Mutations in a nanobody against a bacterial DUF3387 domain-containing protein

Target sequence: MARDIRESHRRGEEEGLSQEEIAFYDALAENESAVEIMRDESLRVIAHELLNSLKKNVTVDWSKRESARARMRVLVKKILRKYGYPPDMQDAAVQAVLRQAEELSAQWAS

Starting nanobody, numbered sequentially: EVQLVESGGGVVQPGGSLRLSCAASGFAISNHVMYWYRQAAGIERELIARIFLDGWPHYVDSVKGRFTISRDNSENTMYLQMNSLRAEDTGLYYCAKIDEDDDSDEPALIWGQGTLVTVSS

Folding the sequences together gives this model.
């Protein structure tokens, strides 16, 4: 049942993305139209860039402060635009990414 | 210092073909999503094609199957091969990219000067 957990996780598709990157990838892929327009590789690049940029820019309790949350929203939207994420889907994707960032960033800002 | 220069436009009959070029300087096109837009008289510029960082293309329905976007990273040049041209394809054709120095919620595009395509009998 759990016999090959370590080996299969190292050999699976997850070896291309960390667990944190997968969380952002899943947020981007919630919109089926974006998945149809963009190839999987493009979404992986965005997920990687989101993780790296957000880790550099989060502050303590950013999600509870209106001005800090607004700045993170702009940062996420800028990344989506840079990599060509469909503009009519960007607002929903930004909200999904910020939800994931809130969950993950508790581990970053120790 | 970022510049985009389109070329290859001209006059062609319906059903004909043209190949447009977009020469880029000041940045590497391989690191950006690149766009082709067109503008007919009296109409706003419309997106017609884009090429993603990995080289994957996407086209709007009106040109799908007739136009092919491509790029040559070693020459820092993007192309648009236009086949089966129609009268409604007449217009100015622009290449574009996002202005990365614009931090607003809706950053501007950086455009070339455009190249004119005229499809007429």

The structures and outcomes described here are predictions from a structural model, plausible but untested by experiment.

1. The first candidate is p.Asn31Ile in CDR1, where the asparagine has no stable contact with the target. It ranks worse than the starting design, which remains the parent sequence. The model cannot place the mutant reliably, and the contacts do not explain why.

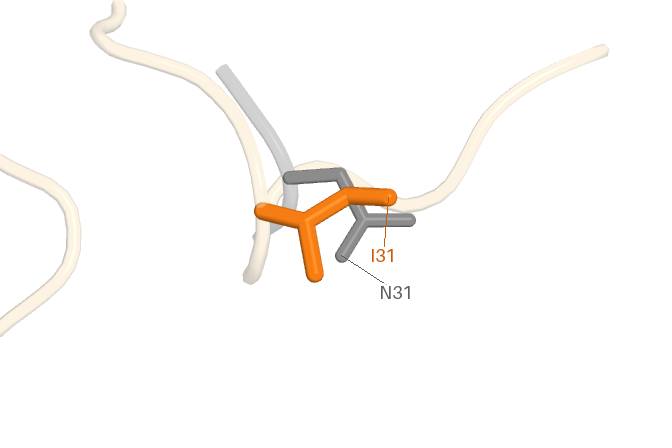
Close-up of p.Asn31Ile, old side chain gray and new one orange, with no target residue (otherwise blue) near enough to draw. Each close-up shows one of several predicted models, with close polar atoms joined by dashes; the discussion ignores those that don't recur across predictions.

2. In CDR2, p.His58Met replaces a ring that rests against target Ile37. Predicted affinity decreases, and the binding mode becomes uncertain. A flexible methionine may be a poor substitute for the compact, polar ring.

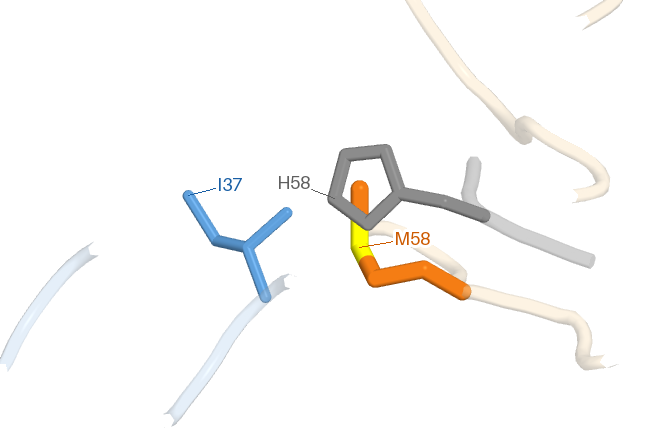
The p.His58Met site beside target Ile37.

3. The candidate p.Trp56Ala/p.Glu106Tyr/p.Pro107Asp changes a CDR2 tryptophan lying against target Arg39 and two CDR3 residues that graze target Arg81. The set is predicted to be harmful, and no clear complex emerges. Lost aromatic packing or a slacker CDR3 could be responsible.

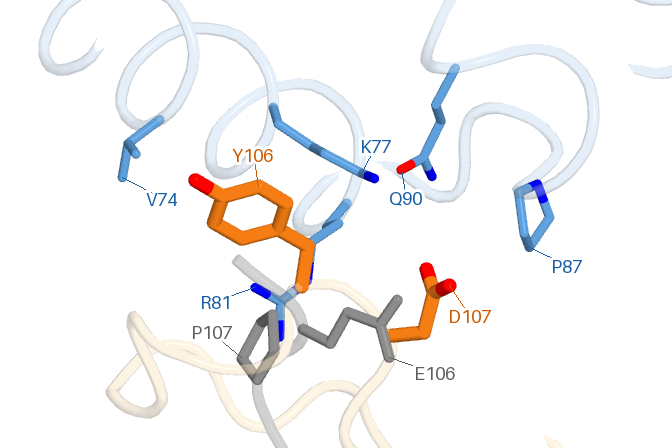
The p.Glu106Tyr/p.Pro107Asp sites with target Val74, Lys77, Arg81, Pro87 and Gln90.

4. Within CDR3, p.Glu100Lys/p.Asp105Pro/p.Glu106Asp alters, respectively, a salt bridge to target Lys82, a backbone hydrogen bond to target Arg81 and a glancing contact with that arginine. This candidate ranks worse and has no dependable pose. Removing negative charge near a basic helix is a plausible cause, as is a backbone constrained by proline.

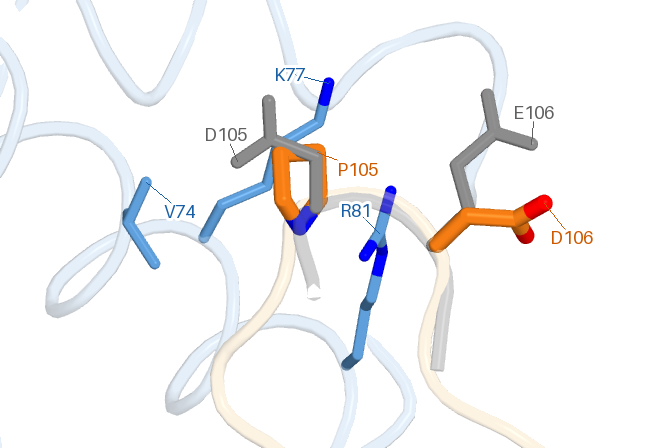
The p.Asp105Pro/p.Glu106Asp sites, overlaid on the parent pose, with target Val74, Lys77 and Arg81.

5. Next, p.Phe52Leu changes the CDR2 ring that covers target Ile37, Met38 and Gly84. Predicted affinity decreases, and the nanobody's placement is unresolved. Leucine is still hydrophobic, but probably too small to span this patch.

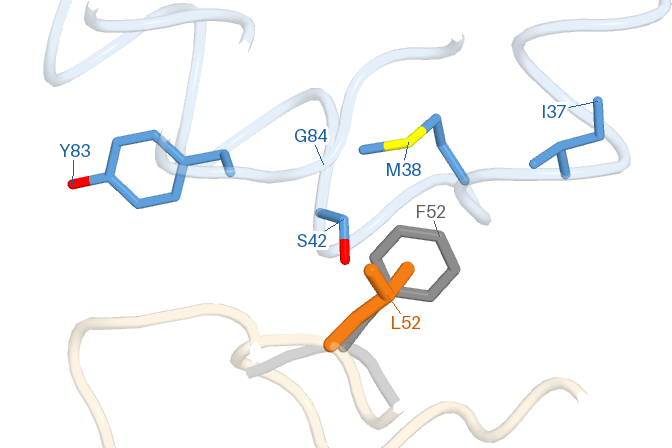
The p.Phe52Leu site with target Ile37, Met38, Ser42, Tyr83 and Gly84.

6. The mutation p.Asp103Ala replaces a CDR3 aspartate that pairs with target Lys78. It is predicted to be helpful and enters the parent sequence. The alanine sits against target Val74, while binder Asp105 comes near the like-charged target Asp91. A small nonpolar contact may be worth more here than a salt bridge competing with water.

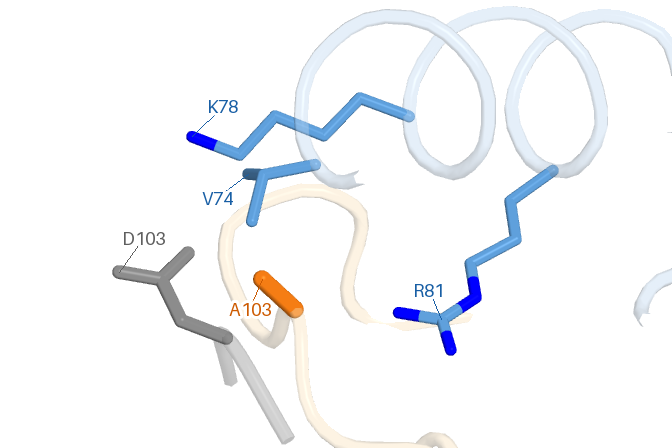
The p.Asp103Ala site, old binder overlaid on the new pose, with target Val74, Lys78 and Arg81.

7. At the same position, p.Ala103Lys exchanges the methyl group touching target Val74 for a long, positive side chain. The candidate ranks worse, with no trustworthy docking. Repulsion from target Lys78 and Arg81 is a reasonable explanation.

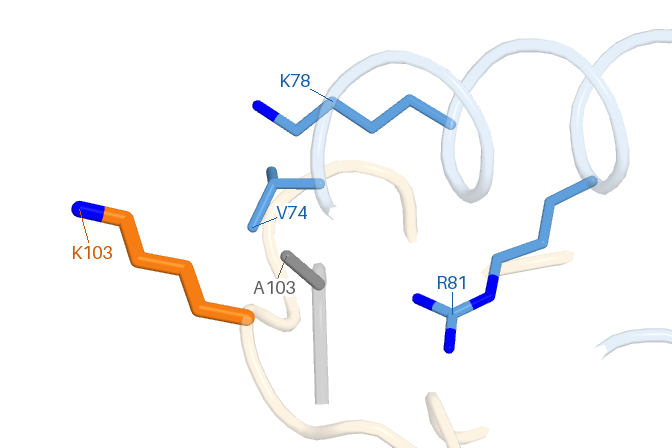
The p.Ala103Lys site, overlaid on the parent pose, with target Val74, Lys78 and Arg81.

8. One residue along, p.Ser104Trp replaces a serine that makes a backbone hydrogen bond to target Arg81. Predicted affinity decreases sharply. The model settles on no pose, perhaps because the loop cannot accommodate an indole in this conformation.

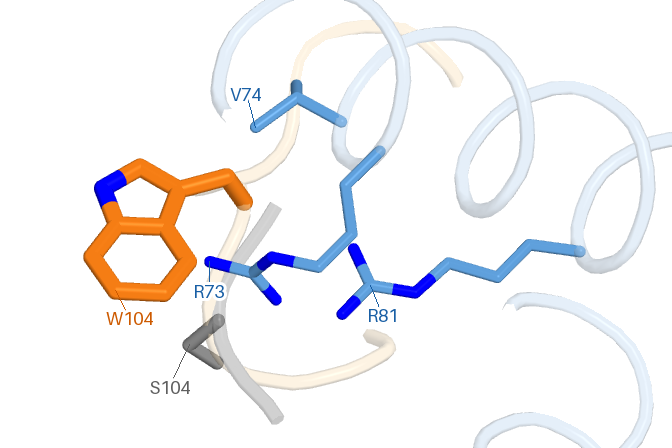
The p.Ser104Trp site with target Arg73, Val74 and Arg81.

9. Back in CDR2, p.Leu53Tyr changes the residue leaning on target Tyr83. It ranks far worse, and the complex is poorly defined. A rigid aromatic ring probably fits this spot less well than a branched aliphatic chain.

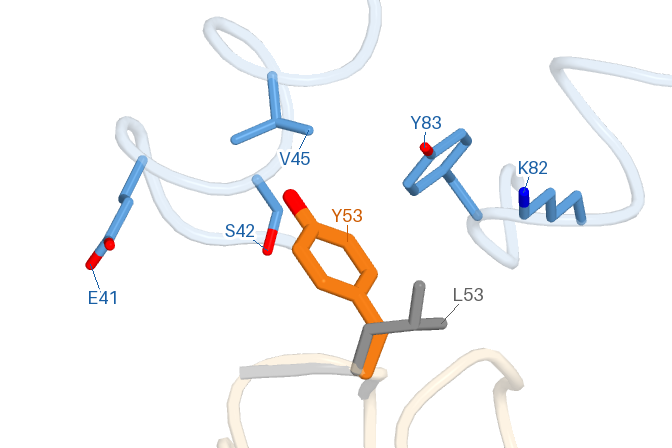
The p.Leu53Tyr site with target Glu41, Ser42, Val45, Lys82 and Tyr83.

10. The candidate p.Phe52Met/p.Asp54Glu/p.Asp105Glu replaces the ring over target Met38 and Gly84 and lengthens two acids, paired with target Arg39 and Lys77 respectively. Together these are predicted to be very harmful, leaving no reliable interface. Since the charges are unchanged, shape and reach seem to matter, though no single mutation can be blamed.

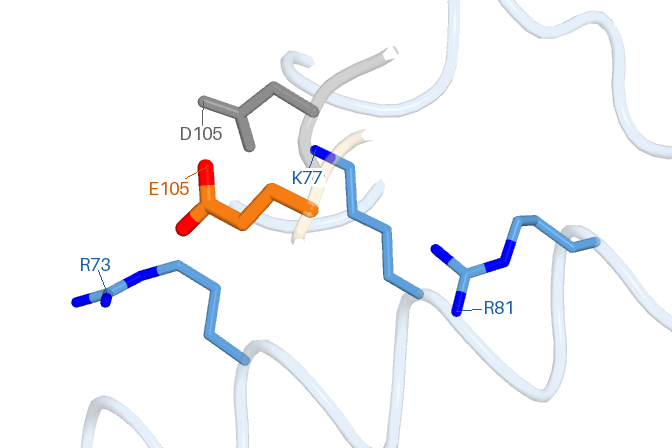
The p.Asp105Glu site with target Arg73, Lys77 and Arg81.

11. With p.His58Phe, the ring against target Ile37 becomes purely hydrocarbon. Predicted affinity decreases greatly, and the pose is uncertain. As methionine also ranks below histidine, its polarity or exact size probably counts for more than hydrophobicity.

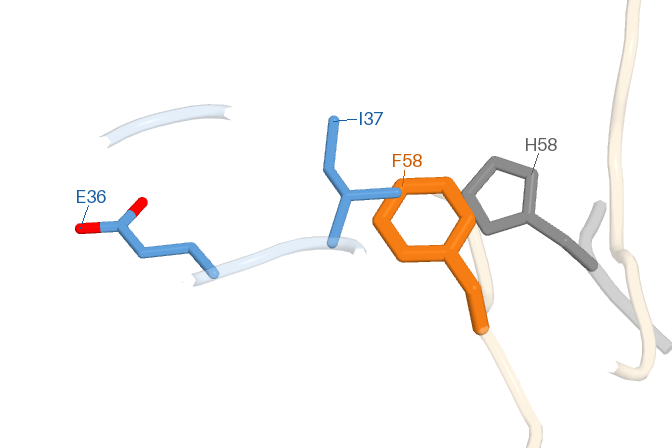
The p.His58Phe site beside target Glu36 and Ile37.

12. The candidate p.Asn31Ile/p.Leu53Ile/p.Ile98Pro spans all three CDRs: Asn31 brushes target Lys82, Leu53 meets target Tyr83, and Ile98 lies against target Arg81. It ranks far better, and all three mutations join the parent sequence. Binder Ile53 now touches target Val45 as well as Tyr83, Pro98 contacts target Arg81 and Lys82, and Ile31 only skims target Lys82 and Tyr83. Binder Val33 gains a backbone-to-backbone hydrogen bond with target Lys82, while binder Asp54 rests on target Glu41 and hydrogen bonds to target Ser42. Closer packing and a stiffer CDR3 may both contribute. The credit belongs to the set, although p.Asn31Ile, unfavorable alone in the starting design, seems the least likely source.

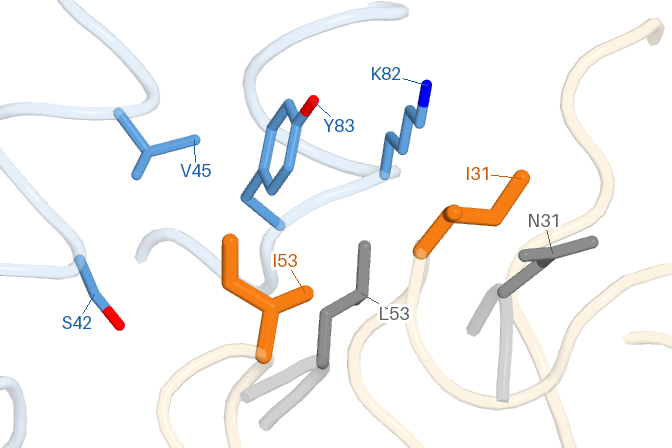
The p.Asn31Ile/p.Leu53Ile sites with target Ser42, Val45, Lys82 and Tyr83.

13. Next, p.Ile53Trp enlarges the side chain touching target Val45 and Tyr83. The mutation is predicted to be harmful. Tryptophan keeps both contacts and reaches target Ser42, but binder Asp54 loses its hold on target Glu41 and Ser42. Added CDR3 contacts with target Val74 and Arg81 do not compensate. As with tyrosine, the ring probably crowds the site.

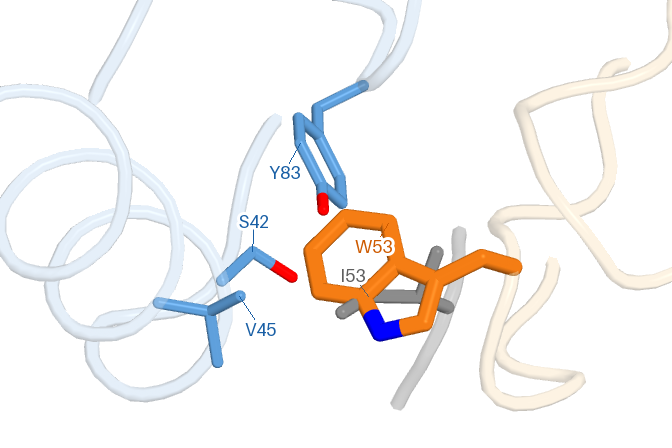
The p.Ile53Trp site with target Ser42, Val45 and Tyr83.

14. In p.Trp56Gln, an amide replaces the indole lying along target Arg39. Predicted affinity decreases. Glutamine still meets the arginine, and binder Glu100 settles against target Lys82, but the hydrogen bond from binder Asp54 to target Ser42 disappears. A broad aromatic face likely suits arginine better.

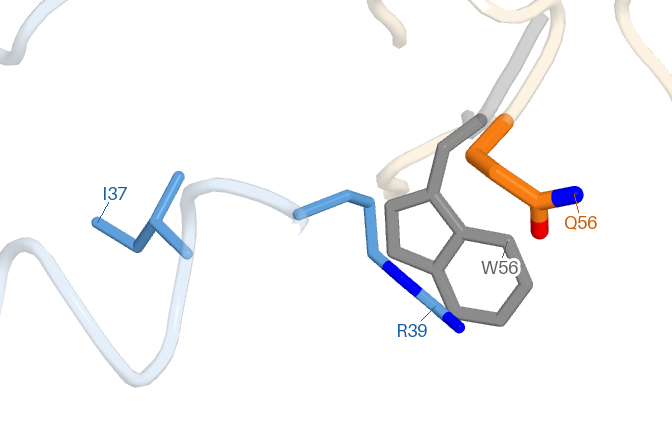
The p.Trp56Gln site with target Ile37 and Arg39.

15. The CDR3 mutation p.Glu100Trp replaces an acid now in only marginal contact with target Lys78 and Lys82. This candidate ranks better and becomes the parent sequence. The indole lies across target Val74, Lys77 and Lys78, probably exploiting the lysines' hydrocarbon stems. The loop also changes partners: Asp102 pairs with target Lys78, Asp105 trades its salt bridge to target Lys77 for contact with target Val74, and backbone hydrogen bonding to target Arg81 passes from binder Asp102 and Ser104 to Ala108.

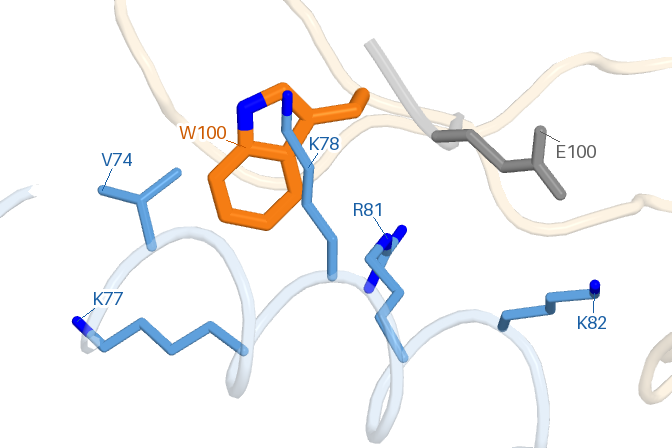
The p.Glu100Trp site with target Val74, Lys77, Lys78, Arg81 and Lys82.

16. The candidate p.Tyr35Phe/p.Pro98Gly/p.Leu109Asn changes a CDR1 tyrosine that grazes target Gly84, the proline against target Arg81 and Lys82, and a CDR3 leucine against the same arginine. It ranks much worse, and the model finds no convincing arrangement. Reduced packing around that arginine and a more flexible loop are likely, though unseparated, causes.

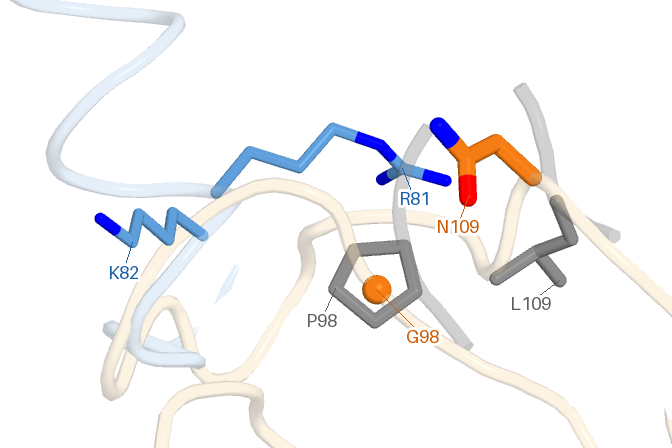
The p.Pro98Gly/p.Leu109Asn sites, overlaid on the parent pose, with target Arg81 and Lys82.

17. Next comes p.His32Tyr/p.Val33Asp/p.Asp102Gly. In CDR1, His32 rests on target Lys82, and Val33 bonds to that lysine's backbone while covering target Tyr83 and Gly84; in CDR3, Asp102 pairs with target Lys78. Predicted affinity decreases steeply, with no secure pose. Burying a charge in place of valine could be costly, but so could either other mutation.

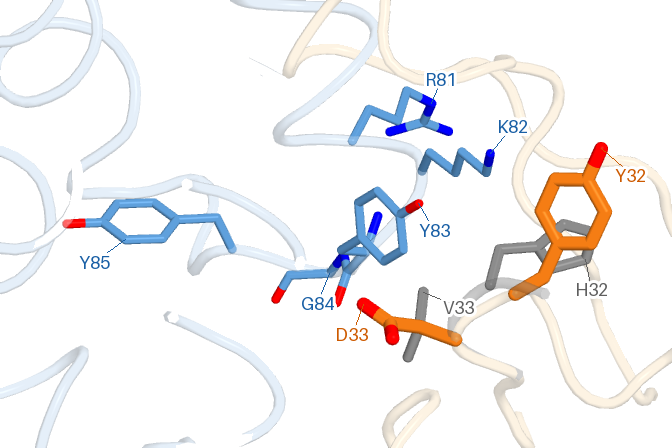
The p.His32Tyr/p.Val33Asp sites, overlaid on the parent pose, with target Arg81 through Tyr85.

18. The candidate p.Trp56Tyr/p.Trp100Asp/p.Leu109Ala alters three packing residues. Binder Trp56 lies on target Arg39 and hydrogen bonds to the backbone of target Ile37, Trp100 covers target Val74, Lys77 and Lys78, and Leu109 meets target Arg81. The combination is predicted to be strongly harmful. Tyr56 keeps the packing without the hydrogen bond, while Asp100 and Ala109 scarcely reach the target. Binder Asp102 and Asp105 return to their earlier partners, and Pro107 leaves target Arg81. The combined loss of nonpolar contact probably explains the result.

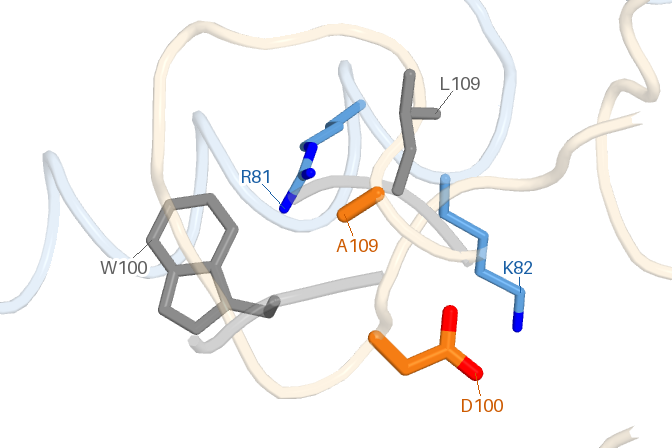
The p.Trp100Asp/p.Leu109Ala sites, old binder overlaid on the new pose, with target Arg81 and Lys82.

The best design is candidate 15, which carries p.Asn31Ile/p.Leu53Ile/p.Ile98Pro/p.Glu100Trp/p.Asp103Ala. It ranks far better than the start and has a confidently predicted interface.

Its sequence is: EVQLVESGGGVVQPGGSLRLSCAASGFAISIHVMYWYRQAAGIERELIARIFIDGWPHYVDSVKGRFTISRDNSENTMYLQMNSLRAEDTGLYYCAKPDWDDASDEPALIWGQGTLVTVSS

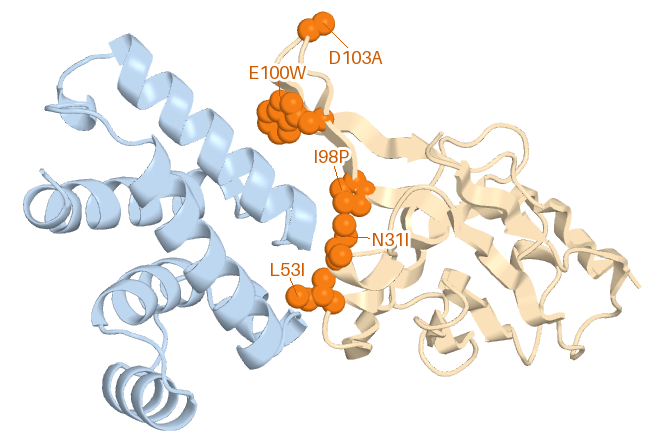
The whole final complex, target pale blue and binder pale orange, with side chains that differ from the start as orange spheres.

Against the target surface from Ile37 to Val45, together with Tyr83 and Gly84, the predictions favor a closely fitted CDR2. That means aromatic Phe52, a branched aliphatic residue at 53, Asp54 to pair with target Arg39, Trp56 to lie along that arginine, and histidine at 58. In CDR1, His32 and Val33 hold target Lys82 through Gly84, although they, like binder Asp54, are tested only in combination.

Along the basic target helix from Val74 to Lys82, the predictions favor nonpolar packing as well as complementary charge. CDR3 does best with tryptophan at 100 and a small, neutral residue at 103, with Asp102 supplying a salt bridge and Pro98, Pro107 and Leu109 gathered around target Arg81. The predictions argue against aromatic rings at binder position 53, smaller side chains at 52 or 56, purely hydrophobic replacements at 58, lysine at 103 and tryptophan at 104.